# A nanobody against a Micromonospora repeat protein

A glutamate sits on one helix of this tetratricopeptide repeat protein from Micromonospora, its negative charge right beside a patch of leucines and cysteines. It belongs to the helical surface where a 123-residue nanobody is modelled to bind. All the structures and outcomes here come from computation, and none from experiment.

Target: MPLSASQLLTKALHLLDRGDIEGGETLLRQAAGSSAETADSVTAVTALCCLGELLVQQGRRTEAVETLRSCLAVPLPDDLAEVCAAERATARQHLADLA

Starting nanobody: QVQLQESGGGLVQAGGSLRLTCALSERASGFRVLGWFRQPPGKEREFVASLYRSVGITHYTDSVKGRFTISRDNAENTLYLQMNSLKTEDTAVYYCAATNLPFARSQEAYGYWGQGTQVTVSS

The two are predicted to dock like this:
């Protein structure tokens, strides 16, 4: 069975925690794509926020801006706004810093 | 402000169970990652478990996998650590902590800490 967006995100965060930056980035991109296809808004916001932060840390400014804007563009029902509030605040702060 | 307060520690026999509670202020409950650390006697504070709040993703140090469970109750702003099959090696002061970093096993990544609760496991 293919991995869910949530399972991809879990593996990505584990790899990043162990210092595997390339593997972590690959899985973050897969999680973001998979969550968009399945309308899993929470996983999408989380994966895009983490990916954007990774890109900022690597100095990949153009990609980081695009990714963080995508994070903020994910449609969220009102009842999920609080769930993702920290991620969205983080994305807004990074974008402000990059401007 | 950001406040965390542990409770539920105590003396327990090896093989027993204990549930730690971390009361979280509203500001603390909104952080991206909540974690448990412990400091065994005469040793440095070490990672135990973490919970990524938005997605419910958990991580555990190897020595506690299958025995400890991190969880939280959003309605009560409370983080838990269920500790089963306790061993004398689990004796430590246990701390809850919070951070906005997404993959923080290192105590240096956490900016906010409780005061700790003592767990003592007797043989």
């Amino acid at each position: 069975m293919p991995l869910s967006a949530s399972q991809l995100l879990t593996k990505a965060l584990h790899l990043l925690d162990r210092g595997d930056i390339e593997g972590g980035e690959t899985l973050l991109r897969q999680a973001a794509g998979s969550s968009a296809e399945t309308a899993d808004s929470v996983t999408a916001v989380t994966a895009l926020c983490c990916l954007g932060e990774l890109l900022v840390q690597q100095g990949r400014r153009t990609e980081a801006v695009e990714t963080l804007r995508s994070c903020l563009a994910v449609p969220l029902p009102d009842d999920l706004a609080e769930v993702c509030a920290a991620e969205r605040a983080t994305a807004r702060q990074h974008l402000a810093d990059l401007a | 402000q950001v406040q965390l307060q542990e409770s539920g520690g105590g003396l327990v026999q090896a093989g027993g169970s204990l549930r730690l509670t971390c009361a979280l202020s509203e500001r603390a409950s909104g952080f991206r990652v909540l974690g448990w650390f412990r400091q065994p006697p005469g040793k440095e504070r070490e990672f135990v478990a973490s919970l990524y709040r938005s997605v419910g993703i958990t991580h555990y140090t190897d020595s506690v996998k299958g025995r400890f469970t991190i969880s939280r109750d959003n309605a009560e702003n409370t983080l838990y650590l269920q500790m089963n099959s306790l061993k004398t090696e689990d004796t430590a002061v246990y701390y809850c902590a919070a951070t906005n970093l997404p993959f923080a096993r290192s105590q240096e990544a956490y900016g906010y800490w409780g005061q700790g609760t003592q767990v003592t496991v007797s043989s």

Numbering runs sequentially along each chain, with no antibody scheme. That glutamate is target E53, and it starts out in a salt bridge with R32 in the nanobody's CDR1. CDR2 lies over target L9, T10, L13, T46, V83 and E87, while CDR3 reaches L13, L16, D17 and C50.

Edits always refer to the nanobody. Each variant is built on, and compared with, the baseline: the best design so far.

## L101G+P102L

In CDR3, L101 has no steady contact, and P102 rests on target C50. L101G+P102L is expected to leave binding about as is, so the baseline stays.

L102 spreads across target C50, E53 and L54, while G101 only grazes E53. Nanobody R32 and F103 each gain a contact, but Y52 lets go of target T46 and E87. The gains and losses may cancel.

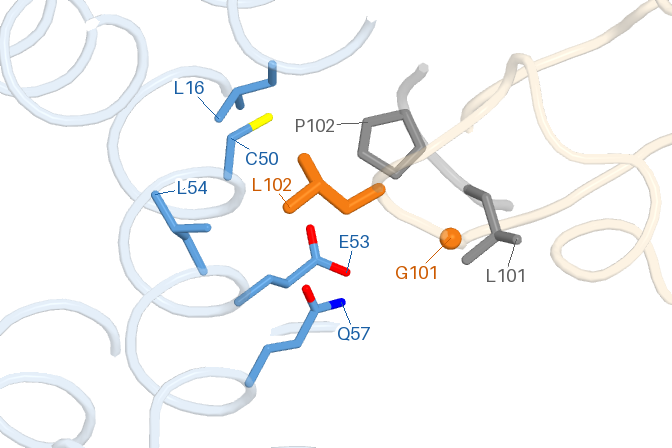
L101G+P102L near target C50, E53 and L54, with old side chains gray, new ones orange and target residues blue. Each close-up shows one of several predicted models, with close polar atoms joined by dashes; the text counts only contacts that most of the models share.

## R32K+Y52R

R32 pairs with target E53 and lies against A86. Y52, in CDR2, touches target L13 and T46 and hydrogen-bonds to E87. Predicted consequence of R32K+Y52R: greatly weakened binding.

No reliable pose emerges. Lysine keeps arginine's charge but lacks its broad guanidinium group, which could matter, though either edit might be responsible.

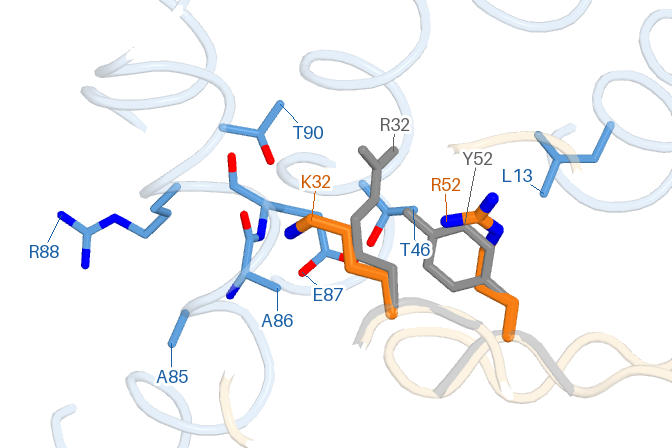
R32K+Y52R laid onto the baseline pose, near target L13, T46, A86 and E87.

## V55R+F103S

V55 sits on target L9 and T46, and F103 on L13 and L16. V55R+F103S on the target: probable severe impairment.

The nanobody shifts to a different pose. R55 finds no steady partner, while S103 hydrogen-bonds to the backbone of target L13 and touches L16 and D17. Polar side chains are probably poor substitutes on these greasy patches.

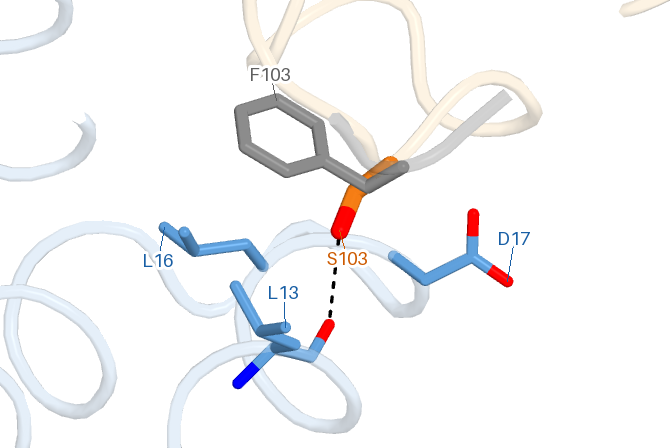
F103S beside target L13, L16 and D17.

## Y52R+P102L

Y52 contacts target L13, T46 and E87, and P102 only C50. If this nanobody is edited by Y52R+P102L, it is predicted to bind more strongly. This becomes the baseline.

R52 keeps just the L13 contact. L102 covers target L16, C50, E53 and L54, and its backbone hydrogen-bonds to E53, which proline, lacking an amide hydrogen, cannot do as a donor. Nanobody R32 also gains contacts with target E87 and T90, and F103 with I21. Leucine plausibly fills the patch better, but it gave no net gain alongside L101G, so the credit belongs to the pair.

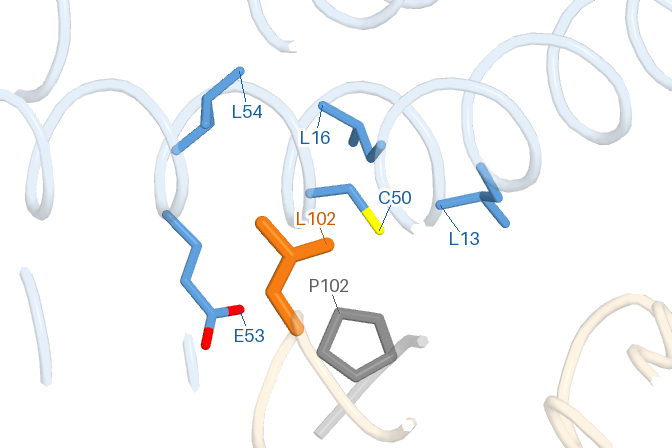
P102L among target L16, C50, E53 and L54.

## R32K+S106R

R32 now forms salt bridges with both target E53 and E87 and lies against A86 and T90. S106, in CDR3, has no steady contact. With R32K+S106R, the nanobody is modelled to bind far less readily.

There is no dependable pose to inspect. Two setbacks now share R32K, hinting that positive charge alone is not enough here.

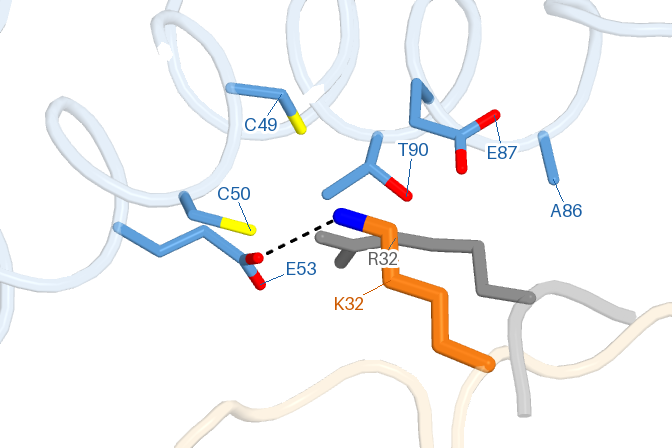
R32K near target E53, A86, E87 and T90.

## G30N+R32K

G30, in CDR1, just brushes target A86, while R32 spans E53 and E87. G30N+R32K is expected to weaken binding sharply.

Again the complex cannot be placed with confidence. Arginine can offer hydrogen bonds in several directions and pack with its flat face, and lysine's compact tip may manage neither as well.

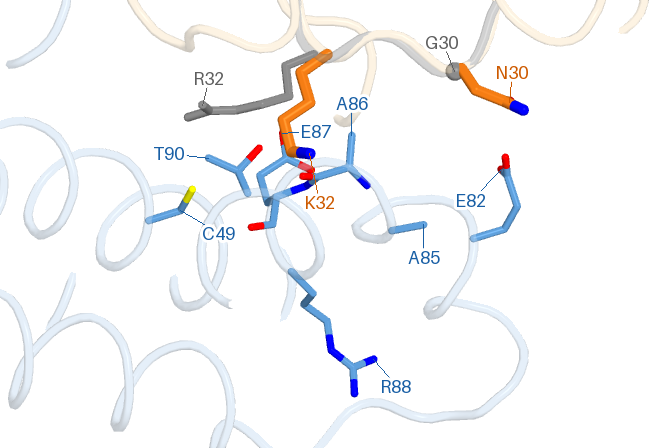
G30N+R32K laid onto the baseline pose, near target A86, E87 and T90.

## R32V+N100K

R32 holds its two salt bridges, and N100 in CDR3 lightly touches target E53, A86 and T90. Predicted consequence of R32V+N100K: much weaker binding.

No trustworthy pose results. Valine is short and uncharged, and a lysine nearby apparently cannot make up for the missing arginine.

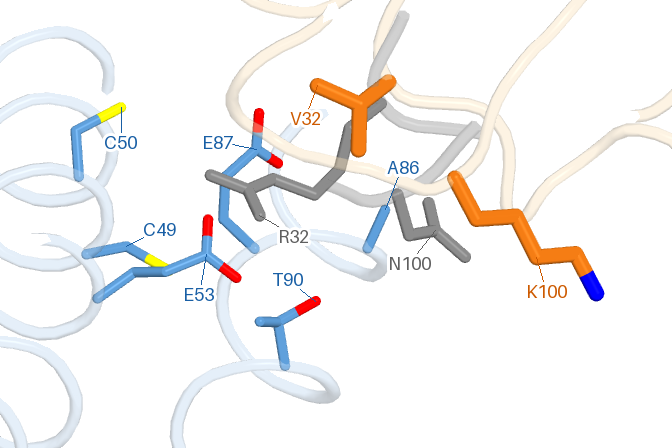
R32V+N100K near target E53, A86, E87 and T90.

## R32K+G111Y

R32 engages target E53, A86, E87 and T90, whereas G111 in CDR3 has no lasting contact. R32K+G111Y on the target: probable major impairment.

The pose is again uncertain. R32K has now fared badly with four different companions, making it the likely cause, although it never appears alone.

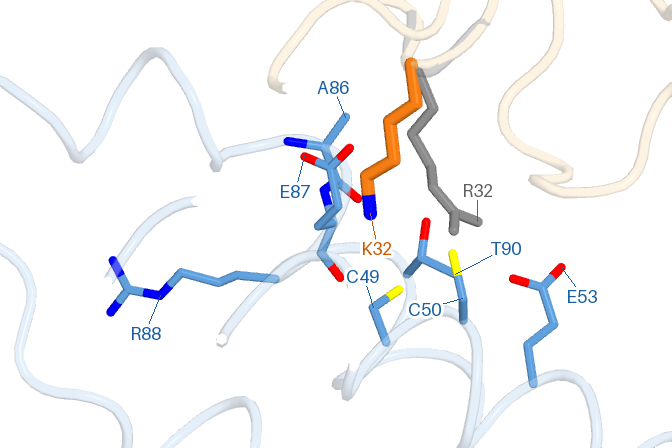
R32K laid onto the baseline pose, near target E53, A86, E87 and T90.

## R53V+S54P

In CDR2, R53 pairs with target E82 and hydrogen-bonds to the backbone of V83. S54 hydrogen-bonds to target T46 and E87 and touches V83. Edited by R53V+S54P, the nanobody is predicted to bind far less strongly.

No convincing pose is found. Both edits remove polar groups, and proline also constrains the backbone, so lost hydrogen bonds and a distorted loop are both plausible.

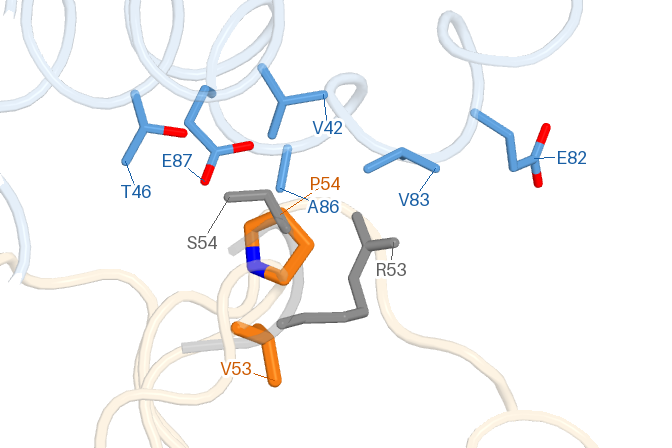
R53V+S54P near target T46, E82, V83 and E87.

## R52Y+R105Y

R52 rests on target L13, and R105 in CDR3 forms a salt bridge with target D17. Carrying R52Y+R105Y, the nanobody is modelled to bind much less readily.

Both tyrosines touch those same partners, but the salt bridge is gone. That lost charge pair is a reasonable suspect, though undoing Y52R may contribute too.

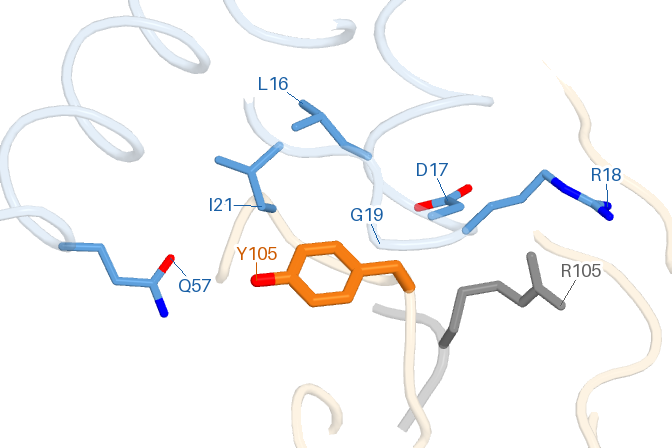
R105Y near target L16, D17 and I21.

## G30N+R53W

G30 grazes target A86, while nanobody R53 bonds to target E82 and the V83 backbone. G30N+R53W is expected to improve binding, and it becomes the baseline.

Neither new residue explains this directly: N30 still only grazes A86, and W53 has no steady contact. The gains lie elsewhere in CDR1, where R27 takes over the salt bridge to target E82 and S29 hydrogen-bonds to the backbones of E82 and A86. These come with the loss of R32's salt bridge to E87 and of nanobody H59's contacts with target L13 and H14. The two edits may let CDR1 settle more closely against the target.

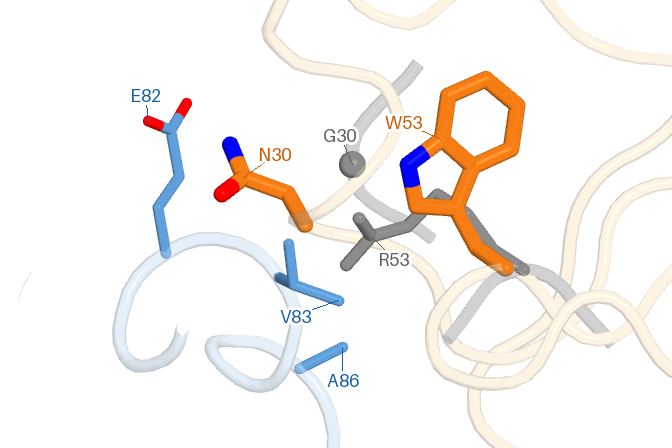
G30N+R53W near target E82, V83 and A86.

## S29Q+N30S

S29 touches target E82 and V83 and bonds to the E82 and A86 backbones. N30 brushes A86. Predicted consequence of S29Q+N30S: weakened binding. The baseline stays.

Q29 still touches E82 and keeps the backbone-to-backbone bond with A86, but loses the E82 hydrogen bond and the V83 contact. Nanobody S54 also leaves V83, while S30 brushes A86 as before. Glutamine may be too long for a bond that serine makes at close range.

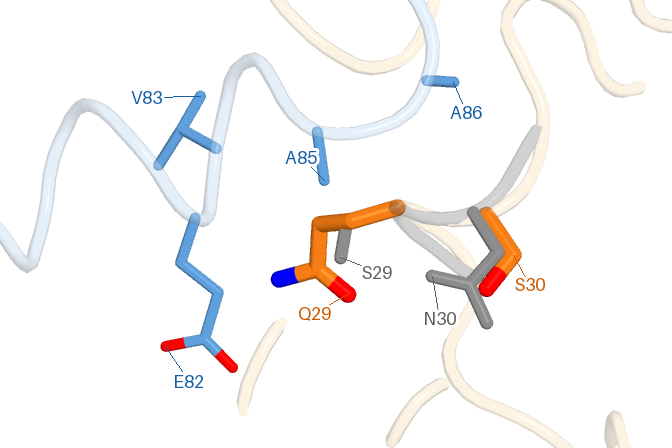
S29Q+N30S beside target E82, V83 and A86.

## R27Y+F103M

R27 pairs with target E82, and F103 now leans on L16 alone. R27Y+F103M on the target: probable severe impairment.

No pose can be trusted. Tyrosine gives up a salt bridge, and methionine trades a rigid ring for a flexible chain. Either could account for the drop.

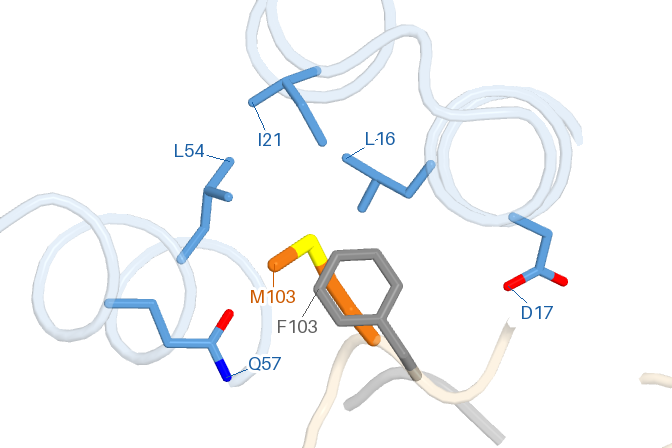
F103M near target L16, D17 and I21.

## R32A+L102F

R32 pairs with target E53 and lies against A86, E87 and T90. L102 covers target C50, E53 and L54. Given R32A+L102F, the nanobody is predicted to bind far less strongly.

A32 hardly reaches A86. F102 keeps C50 and the backbone bond to E53, but leaves L54 for C49 and E87, perhaps moving into space the arginine vacated. CDR3 gains other contacts with target E53 and T90, yet S29 loses both hydrogen bonds and R105 packs less against D17. The extra CDR3 contacts seem unable to replace CDR1's grip.

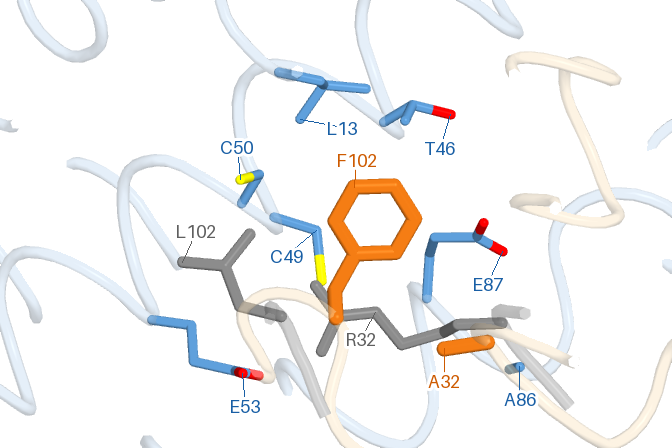
R32A+L102F among target C49, C50, E53, A86 and E87.

## V55K+F103S

V55 nestles against target L9, V42 and T46, and F103 against L16. With V55K+F103S, the nanobody is modelled to bind far less readily.

No credible pose appears. As with V55R+F103S, two hydrophobic contacts are probably being sacrificed. Both variants contain F103S, so the cost of a charge at position 55 remains unresolved.

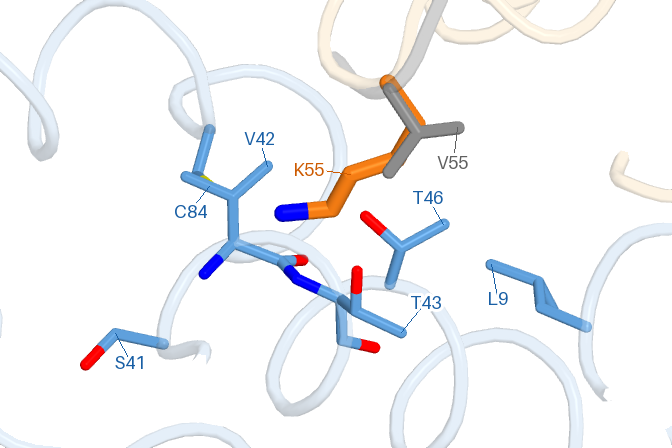
V55K laid onto the baseline pose, near target L9, V42 and T46.

## L102T+R105N

L102 lies across target C50, E53 and L54, and R105 pairs with D17. L102T+R105N is expected to weaken binding.

T102 touches C50 and hydrogen-bonds to E53 but no longer reaches L54. N105 keeps a hydrogen bond to D17 without the charge pairing. Each is a reduced version of the earlier interaction, which may be why the loss is moderate.

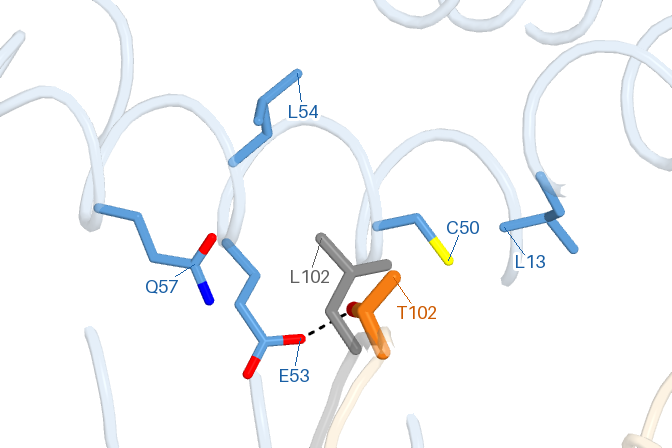
L102T near target C50, E53 and L54.

## R32P+S54Q

R32 forms its salt bridge with target E53, and nanobody S54 hydrogen-bonds to target T46 and E87. Predicted consequence of R32P+S54Q: greatly weakened binding.

The pose is unreliable. Proline removes the charge and glutamine may crowd the serine's spot. Since every other replacement of R32 also fared badly, this says little about position 54 itself.

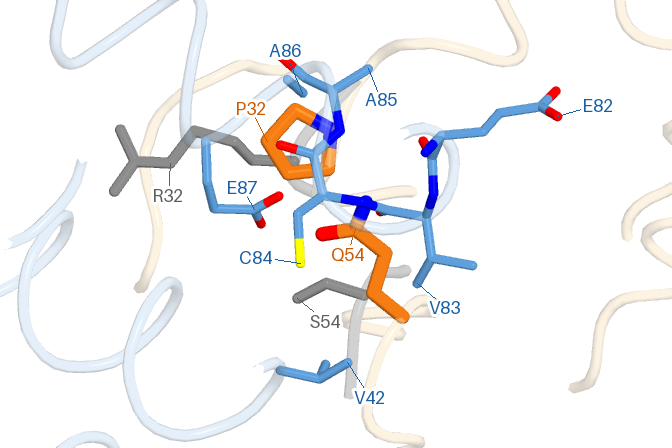
R32P+S54Q laid onto the baseline pose, near target V83, A86 and E87.

## R52K+R105T

R52 touches target L13, and R105 pairs with target D17. R52K+R105T on the target: probable major impairment.

No firm pose is available to explain it. Threonine cannot form the D17 salt bridge, which fits the other losses involving R105, but lysine may also sit less well on L13.

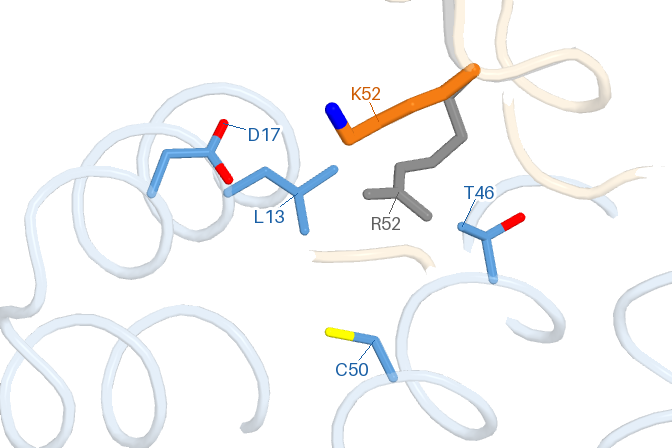
R52K near target L13, D17, T46 and C50.

## The best design and what the target wants

The best design carries G30N+Y52R+R53W+P102L. Its interface is confidently modelled, and it is predicted to bind far better than the starting nanobody.

Final nanobody: QVQLQESGGGLVQAGGSLRLTCALSERASNFRVLGWFRQPPGKEREFVASLRWSVGITHYTDSVKGRFTISRDNAENTLYLQMNSLKTEDTAVYYCAATNLLFARSQEAYGYWGQGTQVTVSS

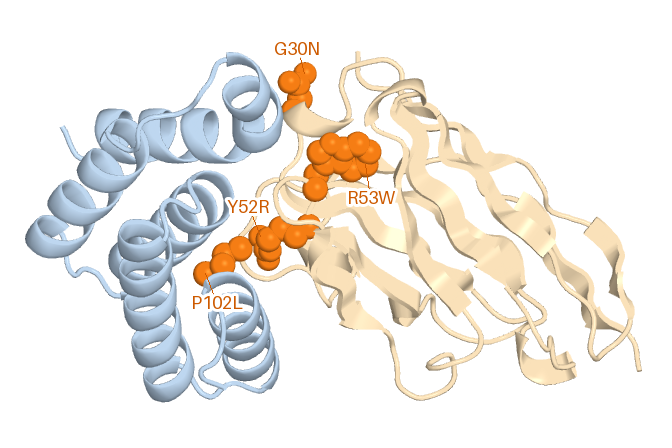
The final complex, with the target pale blue, the nanobody pale orange and the side chains that differ from the start as orange spheres.

The predictions favor arginines facing the target's acidic residues: R32 at E53, R105 at D17 and R27 at E82. The case is strongest for R32, where every variant with lysine, valine, alanine or proline fares far worse.

Between these charges, they favor hydrophobic side chains: leucine at 102 over target C50 and L54, with its backbone bonding to E53, phenylalanine at 103 on L16, and valine at 55 on L9, V42 and T46. The unedited I57 covers target L9, T10 and L13, and R52 also rests on L13. Small serines suit the close hydrogen bonds, S29 to the backbones of target E82 and A86, and S54 to T46 and E87. N30 and W53 seem to help indirectly, as a pair.

Because all edits came in pairs, each single preference is an inference. Taken together, the predictions argue against treating lysine as interchangeable with arginine, neutralizing the arginines at 27, 32 or 105, putting polar residues on the hydrophobic patches, and replacing the serines at 29 and 54 with glutamine or, at 54, proline.